# Designing a minibinder against a DUF4826 family protein

The target is a DUF4826 family protein from Alteromonadales, and the sequence used here may represent a single domain of it.

Target sequence: MSDSDNKKPEQMTEENRSAWVREQYQKATKYMAEKGLVVESVATEESRYVAPLVAVWKLQAMDKQSYWVISGDLPADHIPVANAVDGREALRNFSMKWQLQAQNLMANAADNTQVEFANLLVSRAEGLYQMFDNEKLWTTNAS

The binding site is mostly helical, with exposed nonpolar side chains set among amides and charged groups. The binder is an 85-residue miniprotein.

Starting binder: NDGETPAERLRRGFRRIARLQVRHYKRVDSPAERRAMIAHLRSLIREPGMLPRQKQLLRAWIAALENPGATADEFWDALMAVVNQ

Modelled complex:
């Protein structure tokens, strides 16, 4: 009874990270489908993630165009691939987009739900900028 | 918080956007990075509901990126002019 099978802590965080990444890919492709864009392929080497916060995907749709698509503990969104040279710059550019969108939501807010969504956009945009600006996230794996 | 009007909150957010982007303006050295930022700014101008002041900010940014002689101070002044309207 002393050192049997029942004493080990639960699952490894690496397994949870992999499951989270797969879930985020599915969320990203579902988001794209809701926008009328059917995903054909993913550029895995150019896609990035910081689990459990954010994933940035470089996805090619069947319209022959590619997009940066963001998912995570935040609203999903996309920008054309031409709008950022890599996933790091895409984070900064989503942050800029959402701060501007929050401003126009606040200027035109019809109810508290729109105000709350604008506040969420600001909070998440600030988090994206902090991740973009954190050299530790980007330099250790420069290969 | 409670003491800030909606207009003051928007100006604060604008100033934050401007400050963050000026901080990285000096780091946009490559032609590819400049082209990507310009494409992004142009797409933002076309977003539904974009405010006239936001478009002015974005156009000032594009103009600075298309003028290779523009300094960060010149960009800052153009953005703050939009913020202070």
């Amino acid at each position: 009874m002393s050192d049997s099978d029942n004493k080990k802590p639960e699952q490894m965080t690496e397994e949870n990270r992999s499951a989270w990444v797969r879930e985020q890919y599915q969320k990203a492709t579902k988001y794209m489908a809701e926008k009328g864009l059917v995903v054909e392929s993913v550029a895995t080497e150019e896609s990035r993630y910081v689990a459990p916060l954010v994933a940035v995907w470089k996805l090619q749709a069947m319209d022959k165009q590619s997009y940066w698509v963001i998912s995570g503990d935040l609203p999903a969104d996309h920008i054309p691939v031409a709008n950022a040279v890599d996933g790091r710059e895409a984070l900064r550019n989503f942050s800029m987009k959402w701060q501007l969108q929050a401003q126009n939501l606040m200027a035109n807010a019809a109810d508290n739900t729109q105000v709350e969504f604008a506040n969420l956009l600001v909070s998440r945009a600030e988090g994206l900028y902090q991740m973009f600006d954190n050299e530790k996230l980007w330099t250790t794996n420069a290969s | 918080n409670d003491g800030e009007t909606p207009a003051e909150r928007l100006r604060r957010g604008f100033r934050r956007i401007a400050r963050l982007q000026v901080r990285h303006y000096k780091r946009v050295d490559s032609p590819a990075e400049r082209r990507a930022m310009i494409a992004h700014l142009r797409s933002l101008i076309r977003e539904p509901g974009m405010l006239p002041r936001q478009k002015q900010l974005l156009r000032a940014w594009i103009a600075a990126l298309e003028n290779p002689g523009a300094t960060a101070d010149e960009f800052w002044d153009a953005l703050m002019a939009v913020v202070n309207q």

Initially, binder helix 1 runs past target Gln103, Glu126 and Tyr129, while helix 2 lies against target Asn83, Asn93 and Met96. The following loop and helix 3 meet target Leu100 and Asn104. All structures and binding effects here come from computation, not measurement, and may be mistaken.

Each design makes its substitutions in the running best, which at first is the starting binder.

## Helix 2 beside target Asn83

The first design combines A39V/S43T. Binder Ala39 only grazes target Ala82 and Asn83, while Ser43 hydrogen bonds to that same asparagine. The pair is predicted to be helpful and becomes the running best. Val39 stays peripheral, but Thr43 rests against target Asn83 and hydrogen bonds to Asn93. The binder also shifts, bringing the start of helix 1 against target Val115, Ala118 and Asn119. Threonine may help by offering a methyl group alongside its hydroxyl, although neither substitution is tested alone.

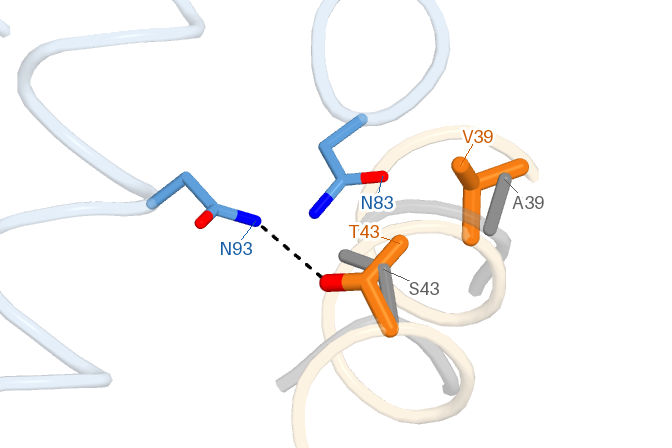
A39V/S43T with target Asn83 and Asn93 in blue, old side chains in gray and new ones in orange, the old binder overlaid on the new pose. Dashes in these pictures mark polar contacts in a single prediction; a bond that most other predictions lack is treated as absent in the text.

## Helix 1 along target Met106 and Glu126

In L10R/Y25F, binder Leu10 starts among target Ala102, Met106, Ala118, Asn119 and Val122, and binder Tyr25 just brushes target Arg92. The result is predicted to be neutral, and the running best stands. The pose shifts, with Arg10 touching only target Met106 and Phe25 making no lasting contact. New packing by binder Phe14 may offset what the leucine supplied.

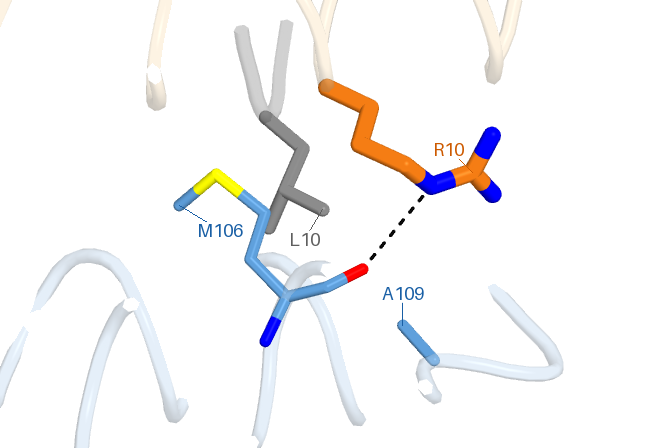
L10R with target Met106 and Ala109, the old binder overlaid on the new pose.

R16E reverses the charge of binder Arg16, which lies against target Glu126 in a salt bridge. This is computed to be unfavorable. Glu16 finds no steady partner and the binder moves, plausibly because an attraction to the target glutamate has become a repulsion.

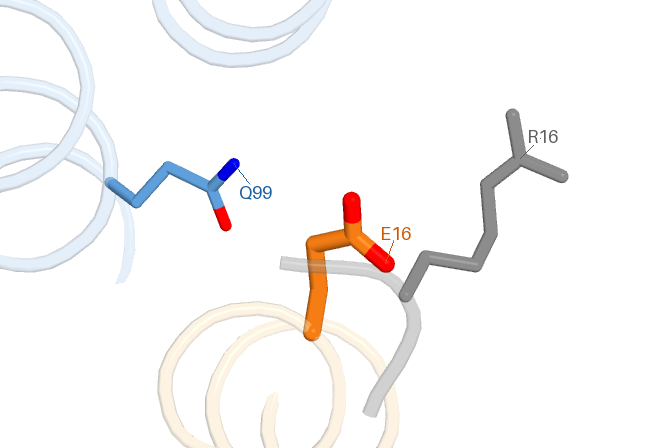
R16E in overlay, with target Gln99.

## Polar contacts from helices 3 and 2

Q54F replaces binder Gln54, which hydrogen bonds to target Gln103, Asn104 and the backbone of Leu100. The design is a predicted loss. Phe54 touches the same residues in a shifted pose, but its ring cannot supply those hydrogen bonds, which suggests that packing alone is not enough here.

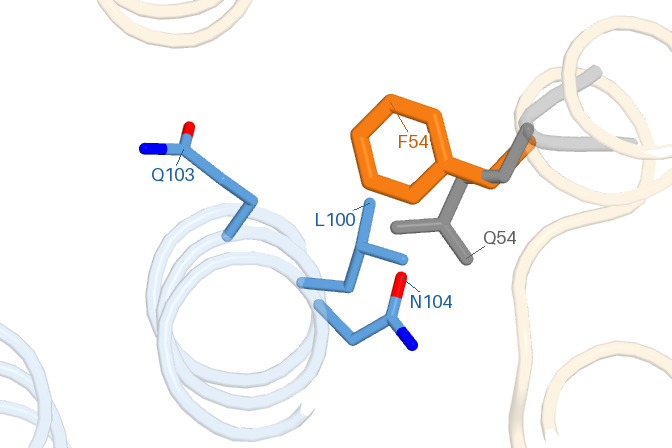
Q54F with target Leu100, Gln103 and Asn104.

E33Q removes the charge from binder Glu33, which forms a salt bridge with target Arg92 but also sits near the negative Glu89. The substitution is predicted to be harmful. Gln33 contacts target Val85 and hydrogen bonds to Glu89 as the pose shifts. Losing the salt bridge may cost more than relieving the repulsion returns.

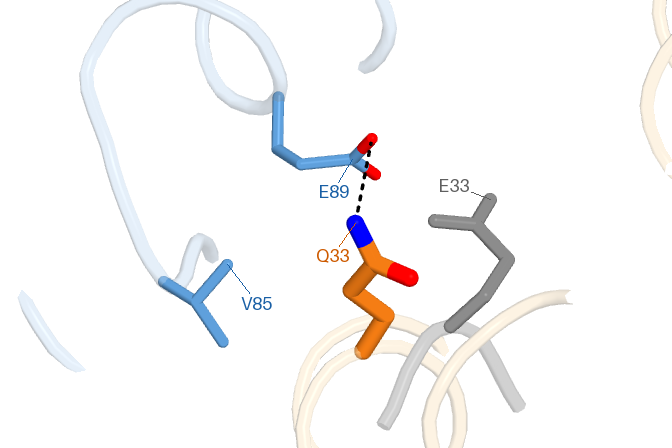
E33Q in overlay, with target Val85 and Glu89.

## The middle of helix 1

I17V trims binder Ile17, which sits against target Gln99, Ala125 and Glu126. It is predicted to be harmless, though it does not displace the running best. Val17 gives up target Ala125 and keeps the other partners, so the smaller branched side chain seems sufficient in this pose.

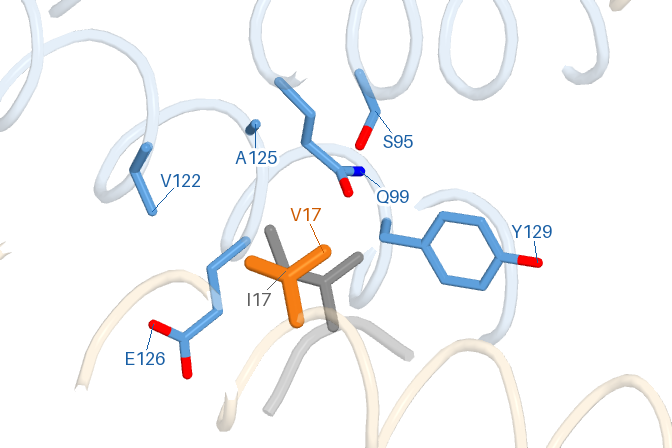
I17V among target residues including Gln99, Ala125 and Glu126.

Q21W/Y25D changes binder Gln21, which leans on target Tyr129, and binder Tyr25, which is in marginal contact with target Arg92. Together they are predicted to be deleterious. The binder moves, Trp21 meets target Arg92 instead of Tyr129, and Asp25 has no steady partner. Either the bulky ring or the new charge could be responsible.

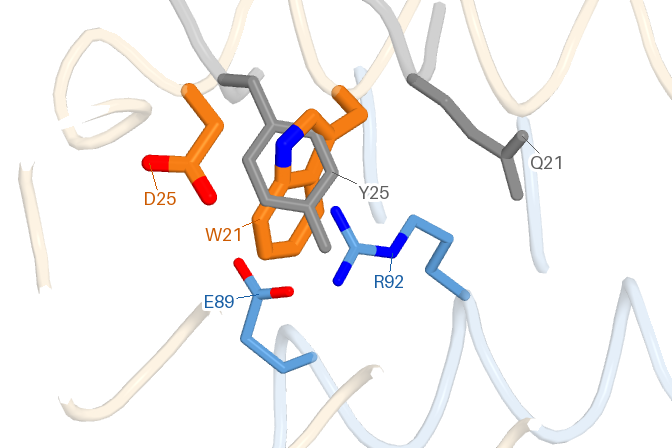
Q21W/Y25D in overlay, with target Glu89 and Arg92.

L20V shortens binder Leu20, which reaches target Tyr129 and Gln130. A predicted loss follows. Val20 retains only the tyrosine contact, and the pose changes. Valine's shorter reach and weaker preference for helices are both plausible causes.

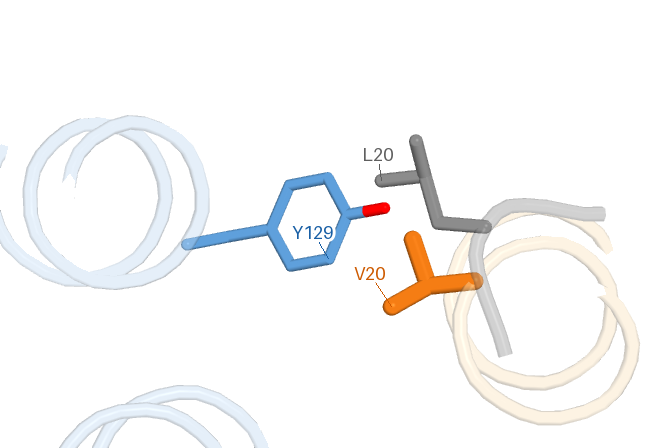
L20V in overlay, with target Tyr129.

## Helix 2 over target Asn93

H40F replaces binder His40, which hydrogen bonds to target Glu89 and Asn93 and also touches Arg92 and Met96. The substitution is computed to be favorable, and the running best now carries A39V/H40F/S43T. Phe40 lies against target Asn83, Asn93 and Lys97. The binder settles differently, with its Ile17 reaching target Met96 and Leu100 and its Gly13 backbone hydrogen bonding to target Gln103. Better nonpolar packing may outweigh the lost histidine bonds.

The start of helix 1 also lets go of target Met106, Val115 and Asn119. The unfavorable designs above lose those contacts too, so that change alone is a poor explanation for their outcomes.

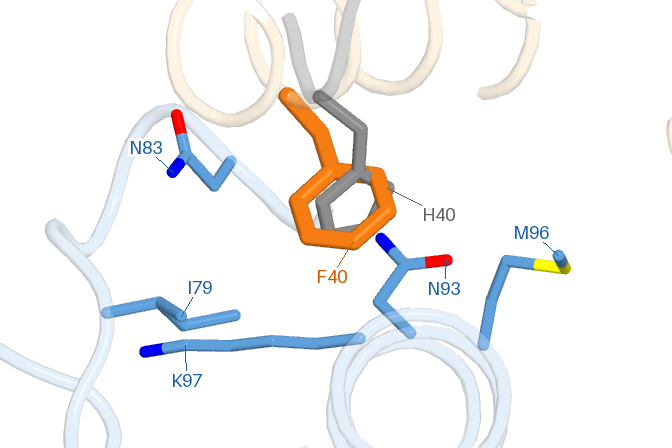
H40F in overlay, with target Ile79, Asn83, Asn93, Met96 and Lys97.

## The surfaces around target Leu100 and Tyr129

L51K/L58R puts positive charges at binder Leu51, a loop residue touching target Asn104, and binder Leu58, which meets target Leu100 from helix 3. The predicted loss is large. Neither new side chain keeps a steady contact, and the shifted binder loses the packing of Ile17 against target Met96 and Leu100. Charged groups probably substitute poorly for these leucines, though their separate effects are unresolved.

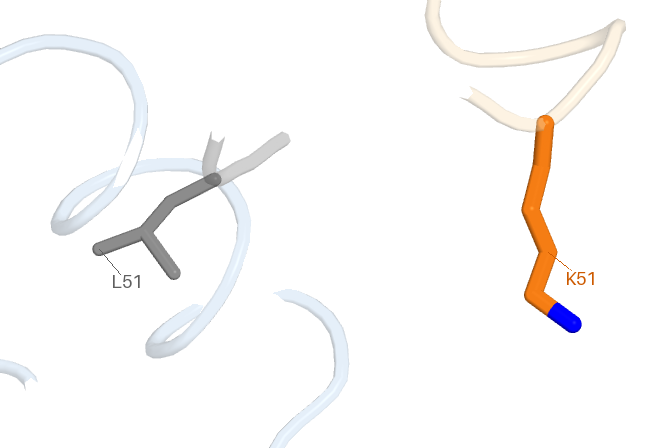
L51K, with the old binder overlaid on the new pose and no target residue drawn.

L20W/R23H alters helix 1, where Leu20 now contacts target Met96 and Gln99, and binder Arg23 pairs with target Glu126 while lying along Tyr129. This combination is computed to be unfavorable. Trp20 meets target Ser95 and Tyr129, and His23 hydrogen bonds to that tyrosine but forms no salt bridge. The cost could come from the lost charge pair, the redirected packing or both.

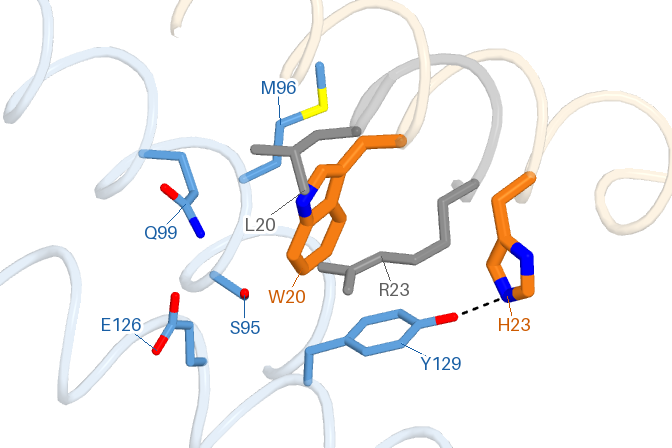
L20W/R23H with target Ser95, Met96, Gln99, Glu126 and Tyr129.

L51S changes only the binder's loop leucine beside target Asn104. It is predicted to be strongly deleterious. Ser51 scarcely reaches the asparagine, and contacts along helix 1 rearrange. Together with the lysine design, this suggests that the loop needs a substantial nonpolar side chain here.

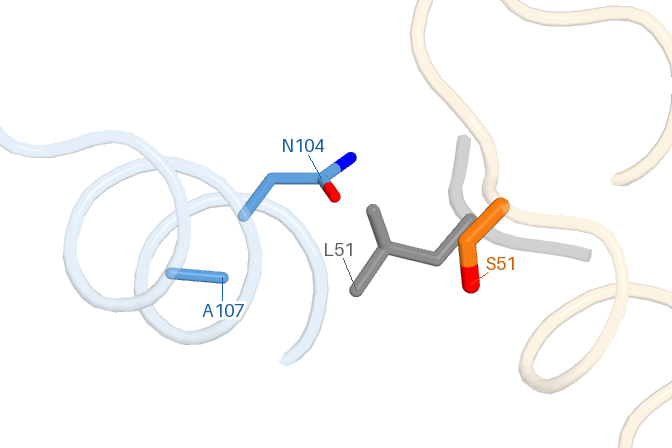
L51S with target Asn104 and Ala107.

## The charged rim around target Phe132

R27Y/G49H alters separate parts of the interface. Binder Arg27 forms salt bridges with target Asp133 and Glu135, rests on Phe132 and has a backbone hydrogen bond with Arg92, although it is near the positive Arg88. The backbone of binder Gly49 bonds to target Asn104. The pair is predicted to be harmful. His49 preserves its backbone bond, whereas Tyr27 keeps only target Phe132, making the lost polar contacts a likely but unisolated cause.

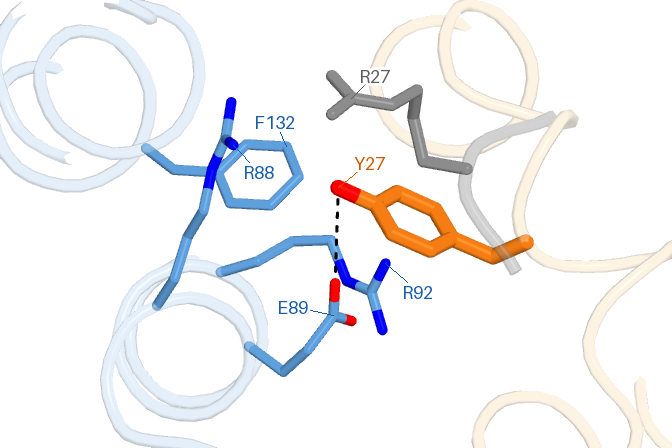
R27Y in overlay, with target Arg88, Glu89, Arg92 and Phe132.

R27I exchanges the same salt-bridging binder arginine for a branched nonpolar residue. It is computed to be highly unfavorable. Ile27 has no steady target contact, and the bridge from binder Arg23 to target Glu126 disappears as well. Both replacements point to a need for length and positive charge, and tyrosine may fare less poorly because it still reaches target Phe132.

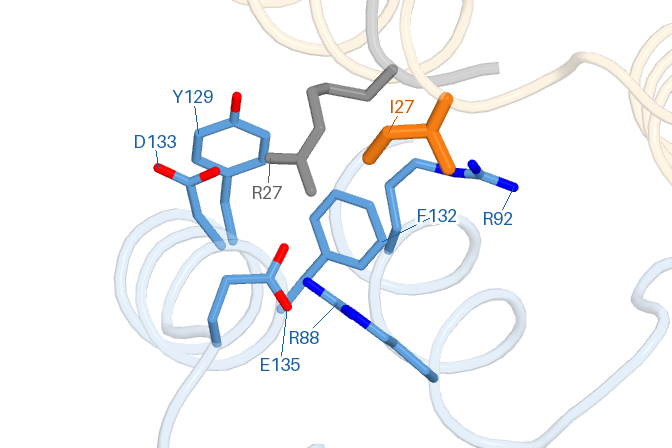
R27I among target residues including Phe132, Asp133 and Glu135.

## Along the target helix from Arg92 to Ala107

L58W enlarges binder Leu58 where it meets target Leu100. The outcome is a large predicted loss. Trp58 touches both target Met96 and Leu100, but binder Ile17 loses that leucine, and binder Gly13 and Phe14 lose target Gln103. The ring may crowd helix 1. Given the arginine design too, a moderately sized nonpolar residue seems to fit best.

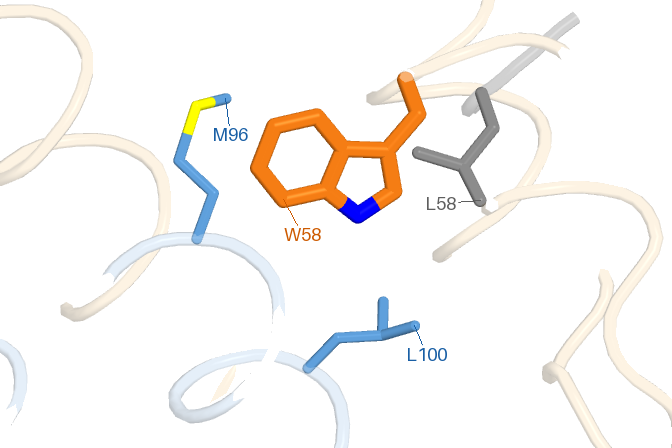
L58W with target Met96 and Leu100.

H24W replaces binder His24, which nestles among target Arg92, Met96 and Tyr129 and has a backbone hydrogen bond with the arginine. This is predicted to be deleterious. Trp24 still touches target Arg92 and Tyr129, but the hydrogen bond and the Met96 contact are gone. The space may be better matched to histidine's compact ring.

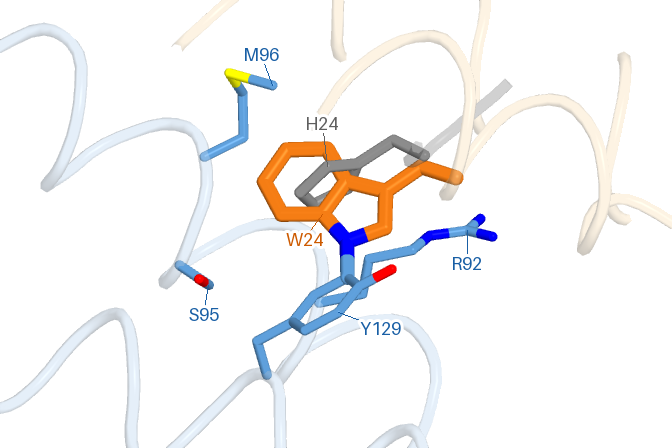
H24W with target Arg92, Ser95, Met96 and Tyr129.

L10P introduces proline at binder Leu10, whose only partner is now target Ala107. The effect is predicted to be neutral, so the running best is retained. Pro10 makes no lasting contact. Proline often disrupts helices, but its tolerance here, like that of arginine earlier, suggests that this position contributes little.

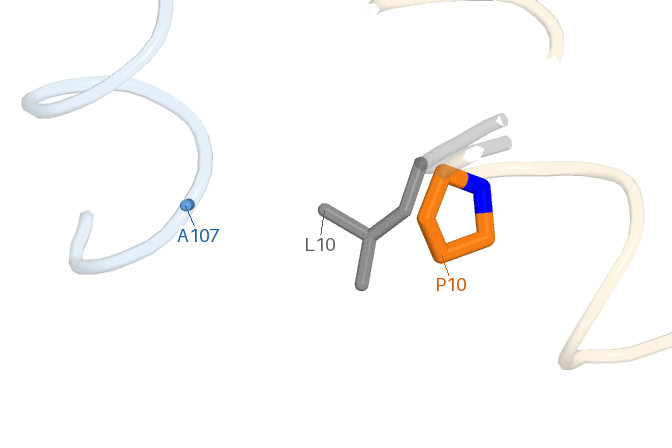
L10P with target Ala107.

H24Q/L44W changes the binder histidine amid target Arg92, Met96 and Tyr129, along with binder Leu44, which touches target Lys97. The design is predicted to be very harmful. Gln24 keeps target Tyr129 and hydrogen bonds to Gln99, while Trp44 spreads over target Lys97, Leu100 and Gln101. The pose shifts, taking binder Ile17 off target Met96 and Leu100. Loss of the histidine's fit, added bulk on helix 2 or both may be to blame.

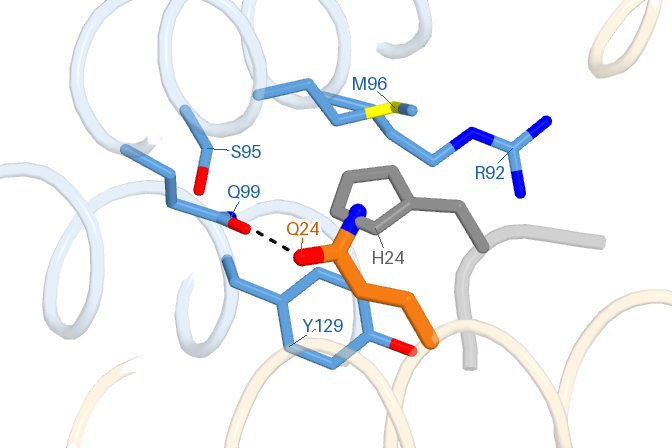
H24Q with target Arg92, Ser95, Met96, Gln99 and Tyr129.

## Helix 2 against the target loop

A36V/V39L enlarges binder Ala36, which sits on target Ala84, and binder Val39, which skims target Ala82 and Asn83. The pair is computed to be strongly unfavorable. Val36 contacts target Asn83, Ala84 and Val85, Leu39 stays marginal, and binder Arg23 loses its bridge to target Glu126. Extra bulk may disturb how the binder sits, but the local contacts do not explain so large an effect.

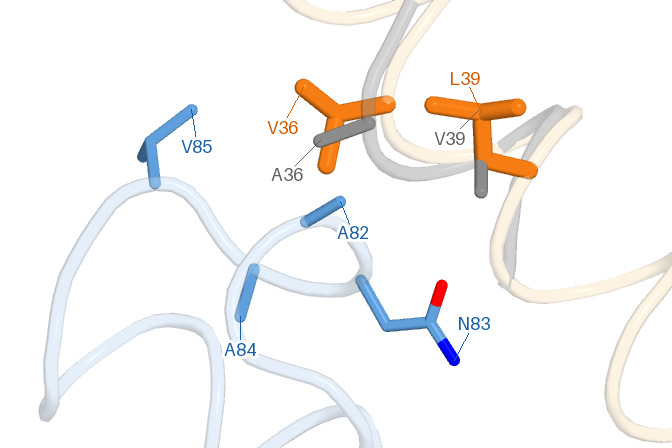
A36V/V39L with target Ala82, Asn83, Ala84 and Val85.

## The interface as a whole

The best design overall carries A39V/H40F/S43T. It is a large predicted gain over the starting binder, and its interface is modelled with confidence.

Final binder: NDGETPAERLRRGFRRIARLQVRHYKRVDSPAERRAMIVFLRTLIREPGMLPRQKQLLRAWIAALENPGATADEFWDALMAVVNQ

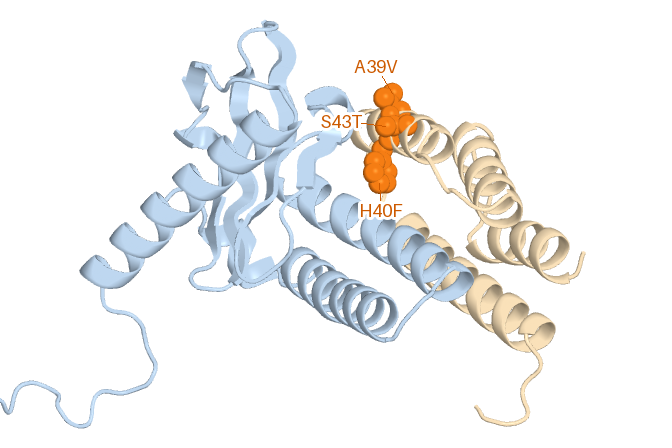
The final complex, with the target in pale blue, the binder in pale orange and side chains that differ from the start as orange spheres.

The predictions favor a binder that covers target Met96 and Leu100 with medium-sized nonpolar side chains, here Ile17, Leu20 and Leu58, and keeps its Leu51 against target Asn104. On helix 2 they favor phenylalanine at position 40, the only substitution predicted to be beneficial in isolation. Binder Val39 and Thr43 are supported only as a pair, and neither is a steady contact in the final model.

Around this center, the predictions favor specific polar partners. Binder Gln54 supplies hydrogen bonds to target Gln103 and the Leu100 backbone, and binder His24 fits a compact ring between target Arg92, Met96 and Tyr129. Long, positive side chains suit the acidic rim, with binder Arg27 facing target Asp133 and Glu135 and, on weaker evidence, binder Arg23 facing target Glu126. Binder Arg16 and Glu33 are also preferred to their replacements, although both are tested only in an earlier pose. Position 10 appears tolerant.

The predictions argue against removing those charges or hydrogen bonds, making the leucines at 51 and 58 polar, or adding bulk simply to touch more of the target. Every design that introduces tryptophan, whether at binder position 20, 21, 24, 44 or 58, is a predicted loss.